The target is a bacterial protein with a tRNA-binding domain. The site is a patch of strands and loops with a short helical edge, where hydrophobic side chains and exposed backbone lie among charged residues. The binder is a 73-residue minibinder. All structures and outcomes here are computed predictions, and none has been measured in the laboratory.

Target: MRVPLSWLREYVDLPATETGRDVQAKLVSAGLEVERVEQLGADLKGPLAVGQVLTIEELEGFKKPIRFCTVDVGQANGTGEPQEIVCGARNFSVGDKVVVVLPGAVLPGNFAIAARKTYGRTSHGMICSGDELGMGDDGSGGIIVLPPEYEVGTDAIELLELVDEVLDIAVTPDRGYCLSLRGIARETAIAYGLPLRDPALLDVPARTRSATR

Starting binder: GRELRVIEEDDEDPYNISLTLEDEDGNIIRAALPKDADDDNAKLYFQESSGSYNAFKNAKFYEKDGVRYARVN

Backbone model:
Amino acid sequence: MRVPLSWLREYVDLPATETGRDVQAKLVSAGLEVERVEQLGADLKGPLAVGQVLTIEELEGFKKPIRFCTVDVGQANGTGEPQEIVCGARNFSVGDKVVVVLPGAVLPGNFAIAARKTYGRTSHGMICSGDELGMGDDGSGGIIVLPPEYEVGTDAIELLELVDEVLDIAVTPDRGYCLSLRGIARETAIAYGLPLRDPALLDVPARTRSATR
Amino acid sequence: GRELRVIEEDDEDPYNISLTLEDEDGNIIRAALPKDADDDNAKLYFQESSGSYNAFKNAKFYEKDGVRYARVN
């Protein structure tokens, strides 16, 4: 089970200086098997933005199915003009919110992003999959489709918390009761002697939650 | 750096050579090489899971015993 430290901080008010390795040490002493702490986005550099797909054109005369897309990225590209992108993925439609990486960015694995001529067009970046952003392979083989309420041009590195630490916690059948995400948050709160905050309870007035500390 | 063996080339695209590469473990890697690339410092573009080829690493091409290789930094 992969547990992002940023997610865990929504449930437990860990000291601001607490690292993923500090949390690993604490949870191991509490009897959890934290196999590793991974650094997400250590080599990730923007620009990375929320975009909205404006047009999709099938390109003819090639052996592979390939699409030419225009994507509104707001001012994230410095011009406000639609971003032109060649994309092979097919799991999205006009109007969908997507993650766009722009030329000059660096993706996980130290991959640099550049505009290039391909398929008779110029592609000015990529529409990203979760795997390309280090979020893990969801097995879809497609790009990320975002919630429609996300604002075009928003910095996606910040929005998606792509710079993070991830605890990789071993799950065994005899520990299944402890190894939900909420179970890990509970064990962390106990180990630190801190209150457990449940984000589902954030629909309740904040002063009610503060009174229970 | 990784050493990748070039096992197939396809130059159908006017701007790029499509490469099929093999790593030391026998994994097959798809890439695109701009036709104007310098063998000593090439931008080698890799096929990403989205099917795009805009992500690159620097590579050096060379030949050993009639077989072409790329070393990727």

At the start, binder residues 48 to 54 form a loop across target M126 and E132. Binder F46, A55 and K57 rest on target F111, while binder N16 and Y45 meet target R116. Each round applies swaps to the running best and is judged against it.

Round 1 makes E12D and S52G, and the predicted effect is positive. The shorter acid at strand position 12 still lies against target K63. Loop residue 52 gives up a hydrogen bond to the backbone of target V86 and its packing on M126. These contacts do not explain the gain, though glycine may let the loop settle more comfortably. Both swaps are kept.

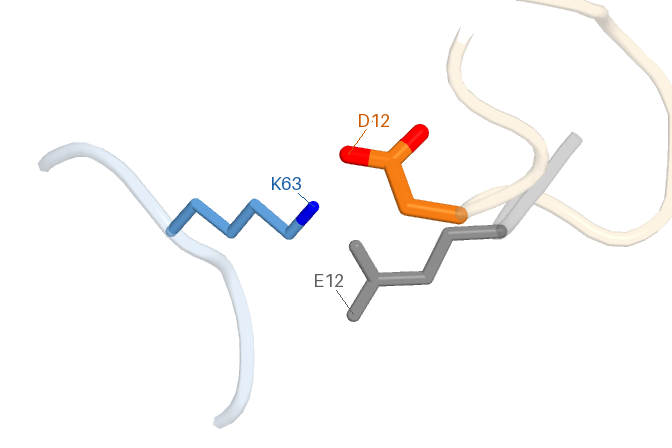
E12D with target K63; in the close-ups, old side chains are gray, new ones orange and target residues blue. In every panel, a dashed line is a polar contact in that particular model; the text follows the consensus of the predictions, so the two can differ.

Round 2 tries N16H, E48R and N58D, which together are predicted to be very harmful. Binder N16 had hydrogen-bonded to target R116 and the K117 backbone, E48 sat near the like-charged target E132, and N58 had no steady partner. Arginine looks well suited to E132, yet the variant has no reliable placement on the target, so its contacts cannot tell us why it fails.

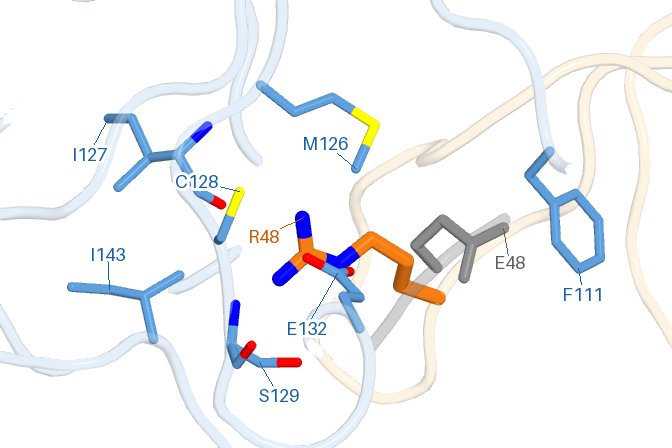
E48R with target F111, M126 and E132.

Round 3 brings D12W, G51Y and Y53Q, giving a far poorer predicted binder with no dependable pose. Binder G51 makes a backbone hydrogen bond with target G88, and Y53 uses its backbone to bond with target R116. A large ring at 51 may crowd that close approach, although the other swaps could share the blame.

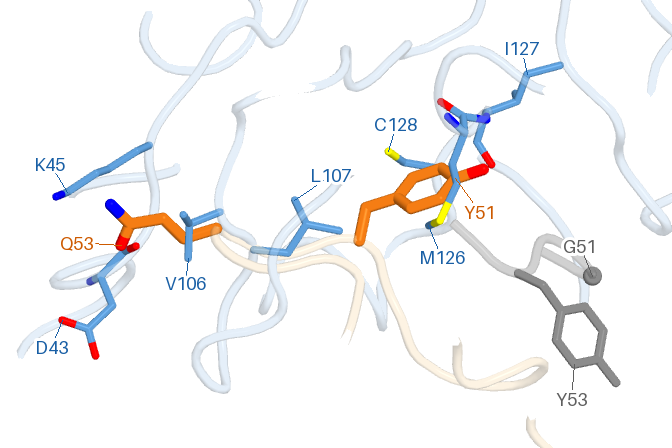
G51Y and Y53Q with target L107, M126 and I127.

Round 4 applies N16H and E48R alone. The predicted effect is strongly negative, and the pose is again uncertain. N58D was therefore not needed for the failure in round 2: in this background, changing the binder's contacts with target R116 and E132 together is enough.

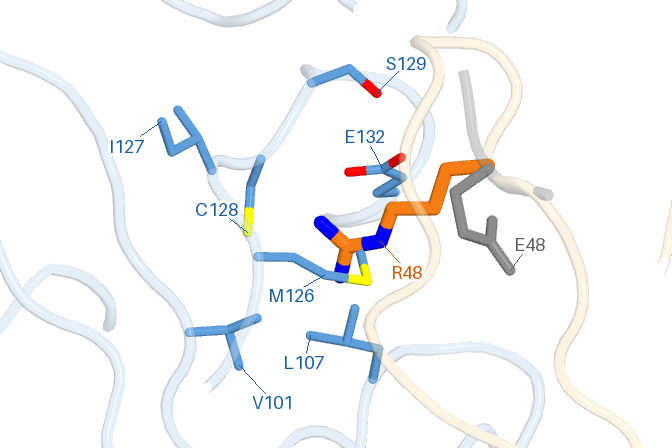
E48R with target M126, S129 and E132.

Round 5 combines Y45R, G51A and F56L, and is predicted to be very harmful. No convincing complex forms. Arginine replaces a ring that lay on target R116, possibly causing repulsion, and leucine replaces the ring on target A112 and A114. Even alanine's methyl group could disturb the backbone fit at 51.

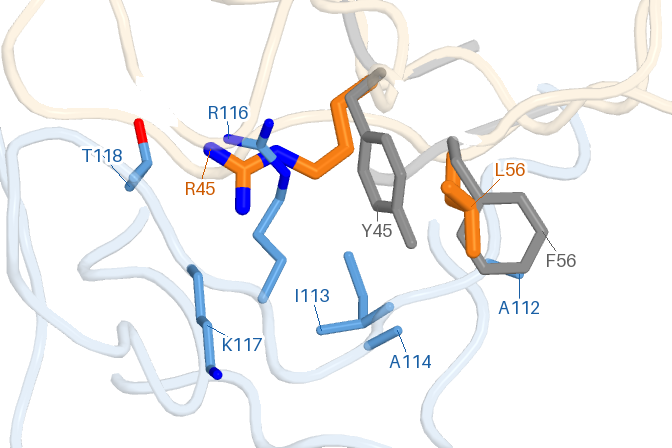
Y45R and F56L with target A112, A114 and R116.

Round 6 makes S18A, R30W and E48R, producing a better predicted binder. R48 turns a like-charge pairing into a salt bridge with target E132, and its long side chain packs on F111 as well as M126. R30W removes a positive charge near target K64, though neither W30 nor A18 makes steady contact.

Elsewhere, binder S50 now rests on target S129, and Y53 on target V86 and C87. Binder D10 loses its salt bridge to target K63, and D13 and N16 lose hydrogen bonds to the target backbone. The improved charge match is a plausible cause of the gain, but E48R also appeared in losing variants, so context matters. All three swaps join the running best.

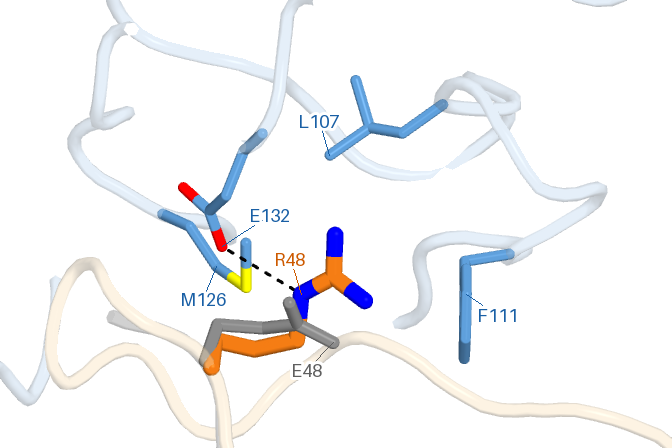
E48R with target L107, F111, M126 and E132.

Round 7 tests D12S, Y15N and A32H, with a strongly negative predicted effect and no trustworthy pose. Binder D12 and Y15 have no steady partners at this stage, and A32 only grazes target R116. Direct contacts offer little explanation, though these residues may support the binder's local shape.

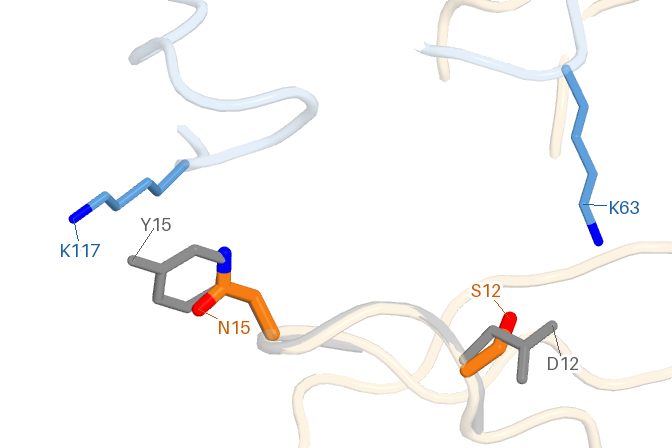
Y15N and D12S with target K63 and K117.

Round 8 pairs Y45R with F46W, and the result is a much poorer predicted binder that cannot be placed reliably. These strand neighbours pack on target R116 and F111 respectively. Arginine again brings like charges together, and tryptophan may be too broad for the fit against F111.

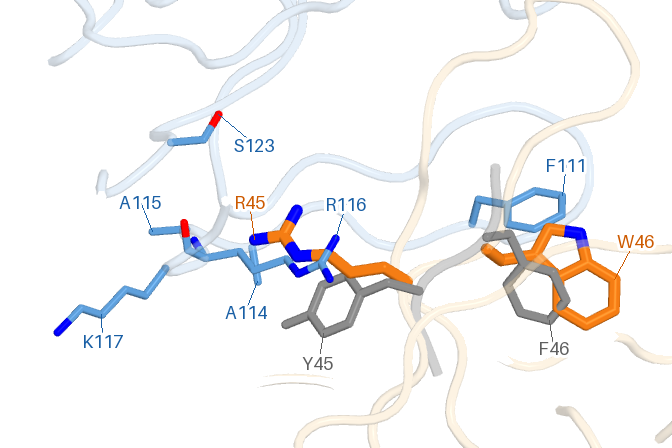
Y45R and F46W with target F111 and R116.

Round 9 introduces Q47E, G51L and G52Y, which are predicted to be very harmful. The binder adopts a different pose, in which none of the new residues makes steady contact. G51's bond to target G88 is gone, as is G52's light touch on V86 and M126. The loop probably lacks room for this much bulk at the original site.

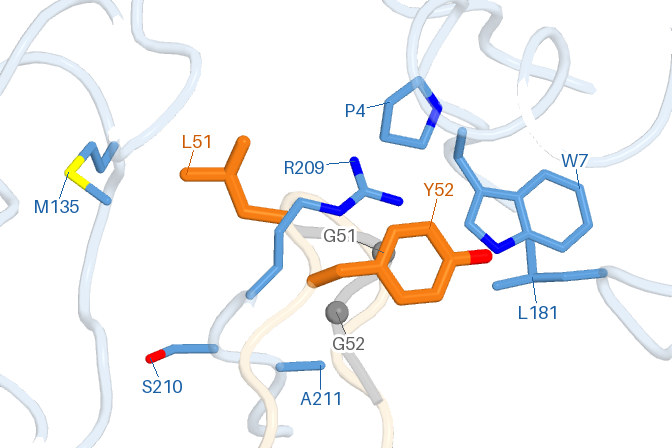
G52Y and G51L with target W7, M135 and L181.

Round 10 makes S50Y, G51M and N54E. The predicted effect is sharply negative, leaving the pose unresolved. Binder S50 had hydrogen-bonded to target E132, while N54 bonded to target A114 and S123 and packed on G125 and M126. An asparagine amide both donates and accepts hydrogen bonds, whereas a charged glutamate side chain only accepts, so it may not sustain that network.

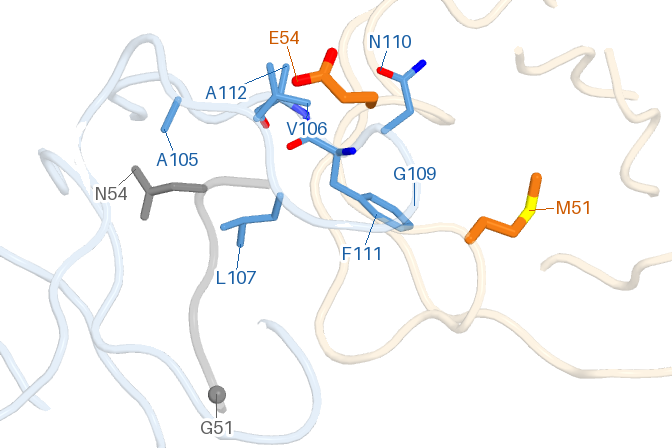
N54E and G51M with target L107, F111 and A112.

Round 11 tries F46Y and N54R, yielding a far poorer predicted binder without a settled pose. Tyrosine adds a hydroxyl to the ring against target F111. Arginine can donate hydrogen bonds but is much longer than asparagine, which suggests that size and geometry matter at 54.

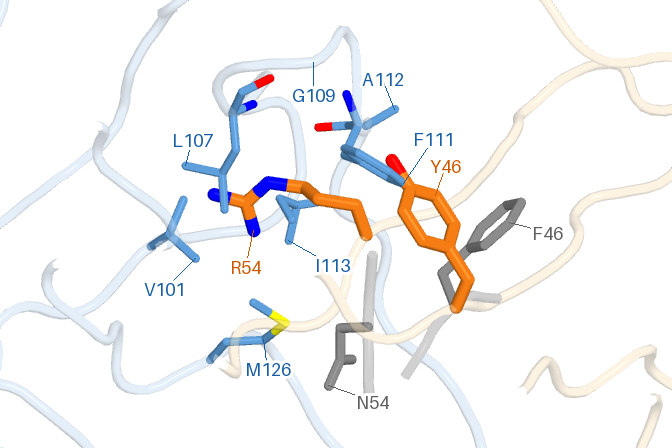
N54R and F46Y with target F111, I113 and M126.

Round 12 applies D12T, Y15H and Y53A, and is predicted to be highly harmful, with no clear docking position. Of the replaced residues, only Y53 has steady contacts, lying against target I66, V86, C87 and Y119. Alanine cannot cover that largely hydrophobic surface, making it the likeliest cause.

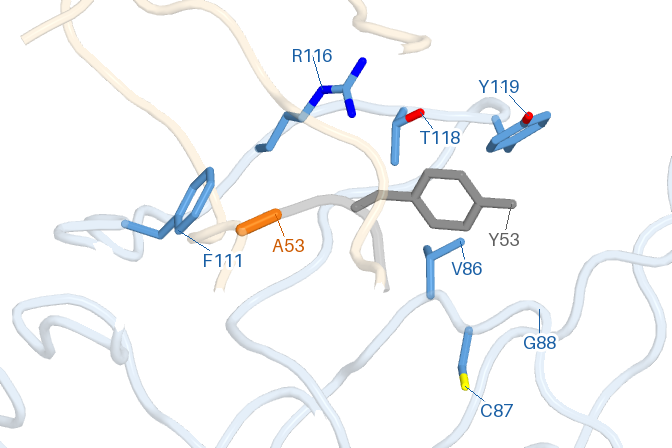
Y53A with target V86, C87 and Y119.

Round 13 combines D12W, Y53M and F56S, for a strongly negative predicted effect and another uncertain pose. Methionine is hydrophobic but lacks tyrosine's flat face. Serine could keep the backbone bond from 56 to target A112, but would probably lose much of the packing on A112, I113 and A114.

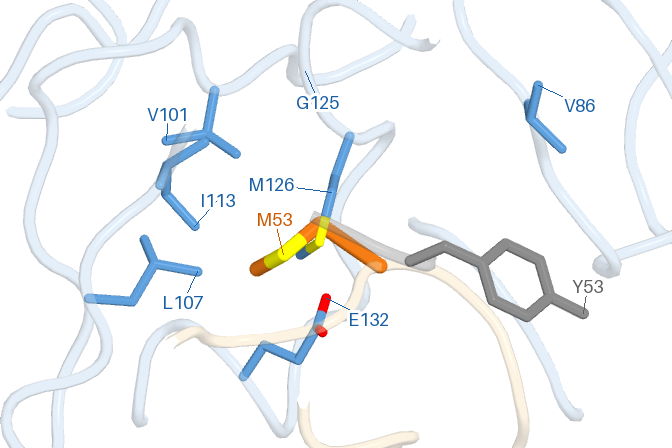
Y53M with target V86, I113 and M126.

Round 14 makes P14E, N16H and N58D, which are predicted to be helpful. H16 keeps the hydrogen bond to target R116 and adds packing, as suits a polar ring beside arginine's flat end. E14 and D58 have no steady partners. Binder D13 gains hydrogen bonds to target T118 and the Y119 backbone, perhaps because removing the adjacent proline frees the chain, and Y53 now packs on R116 too.

All three swaps are kept. The running best now contains every swap from round 2, so that failure depended on the surrounding sequence.

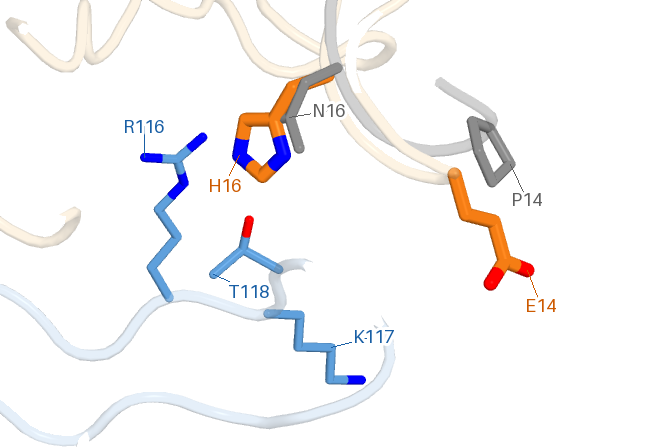
N16H and P14E with target R116, K117 and T118.

Round 15 tests R48G, Y53F and F56M, and gives a much poorer predicted binder whose placement is unreliable. Glycine removes the side chain that bridges to target E132 and covers F111 and M126. With the ring at 56 also gone, the failure cannot be pinned on Y53's missing hydroxyl.

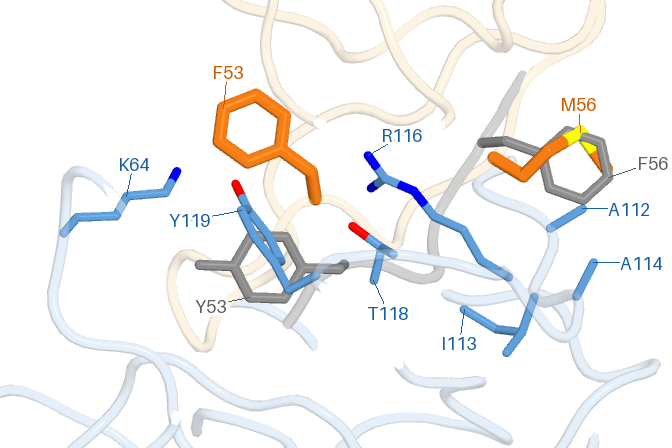
Y53F and F56M with target A112, R116 and Y119.

Round 16 brings K43W, R48F and G51I. They are predicted to be very harmful, and no credible pose emerges. Binder K43 had only brushed target A114. Phenylalanine at 48 might pack on target F111 but cannot pair with E132's charge, and branched isoleucine may obstruct the approach to G88.

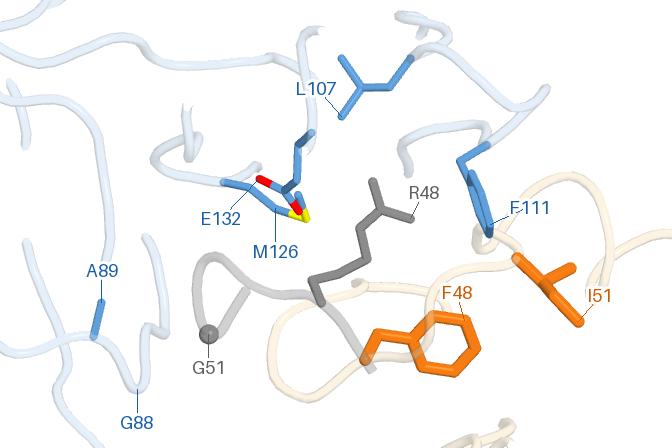
R48F and G51I with target G88, F111 and E132.

Round 17 makes D12E, D13E and Y53K, with a strongly negative predicted effect and no dependable complex. In the running best, D12 forms a salt bridge with target R116 and a hydrogen bond with Y119, and D13 bonds to T118 and Y119. Longer acids may overshoot those partners, while lysine at 53 trades a packed ring for a positive charge near R116.

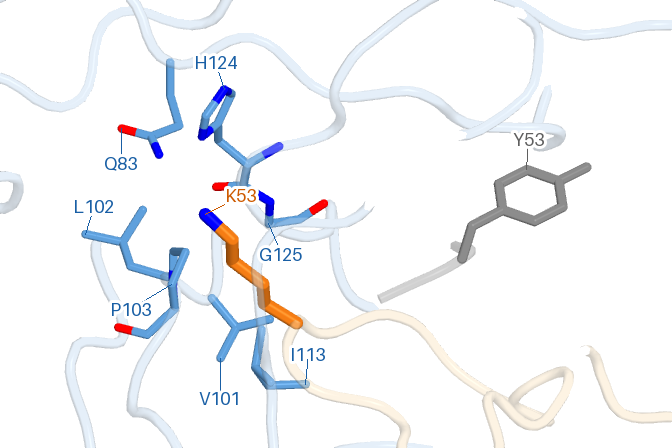
Y53K with target I113, H124 and G125.

The best design overall comes from round 14 and is a far better predicted binder than the start. It carries E12D, P14E, N16H, S18A, R30W, E48R, S52G and N58D, and its interface is modelled with confidence.

Final binder: GRELRVIEEDDDDEYHIALTLEDEDGNIIWAALPKDADDDNAKLYFQRSSGGYNAFKDAKFYEKDGVRYARVN

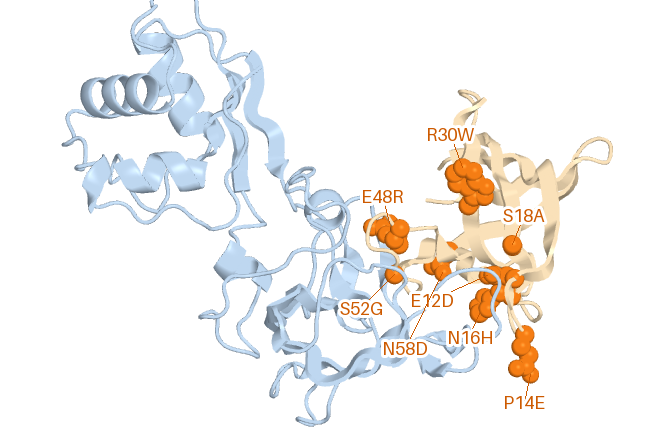
The final complex, with the target pale blue, the binder pale orange and side chains that differ from the start as orange spheres.

Because the swaps came in groups, the lessons for single positions are inferences. The predictions favor a compact central binder loop: arginine at 48 to reach target E132 across F111 and M126, serines at 49 and 50 for target S129 and E132, and glycines at 51 and 52. Tyrosine at 53 covers the patch around target V86, and asparagine at 54 bonds to target A114 and S123. On either side, phenylalanines at 46 and 56 pack on target residues 111 to 114. Around target R116, T118 and Y119, the predictions favor short acids at binder 12 and 13, histidine at 16 and tyrosine at 45.

They disfavor a side chain at 51, long charged residues at 54, loss of the aromatic rings and added positive charge beside target R116. Every variant that replaced binder G51, Y53, N54 or F56 fared far worse in the predictions.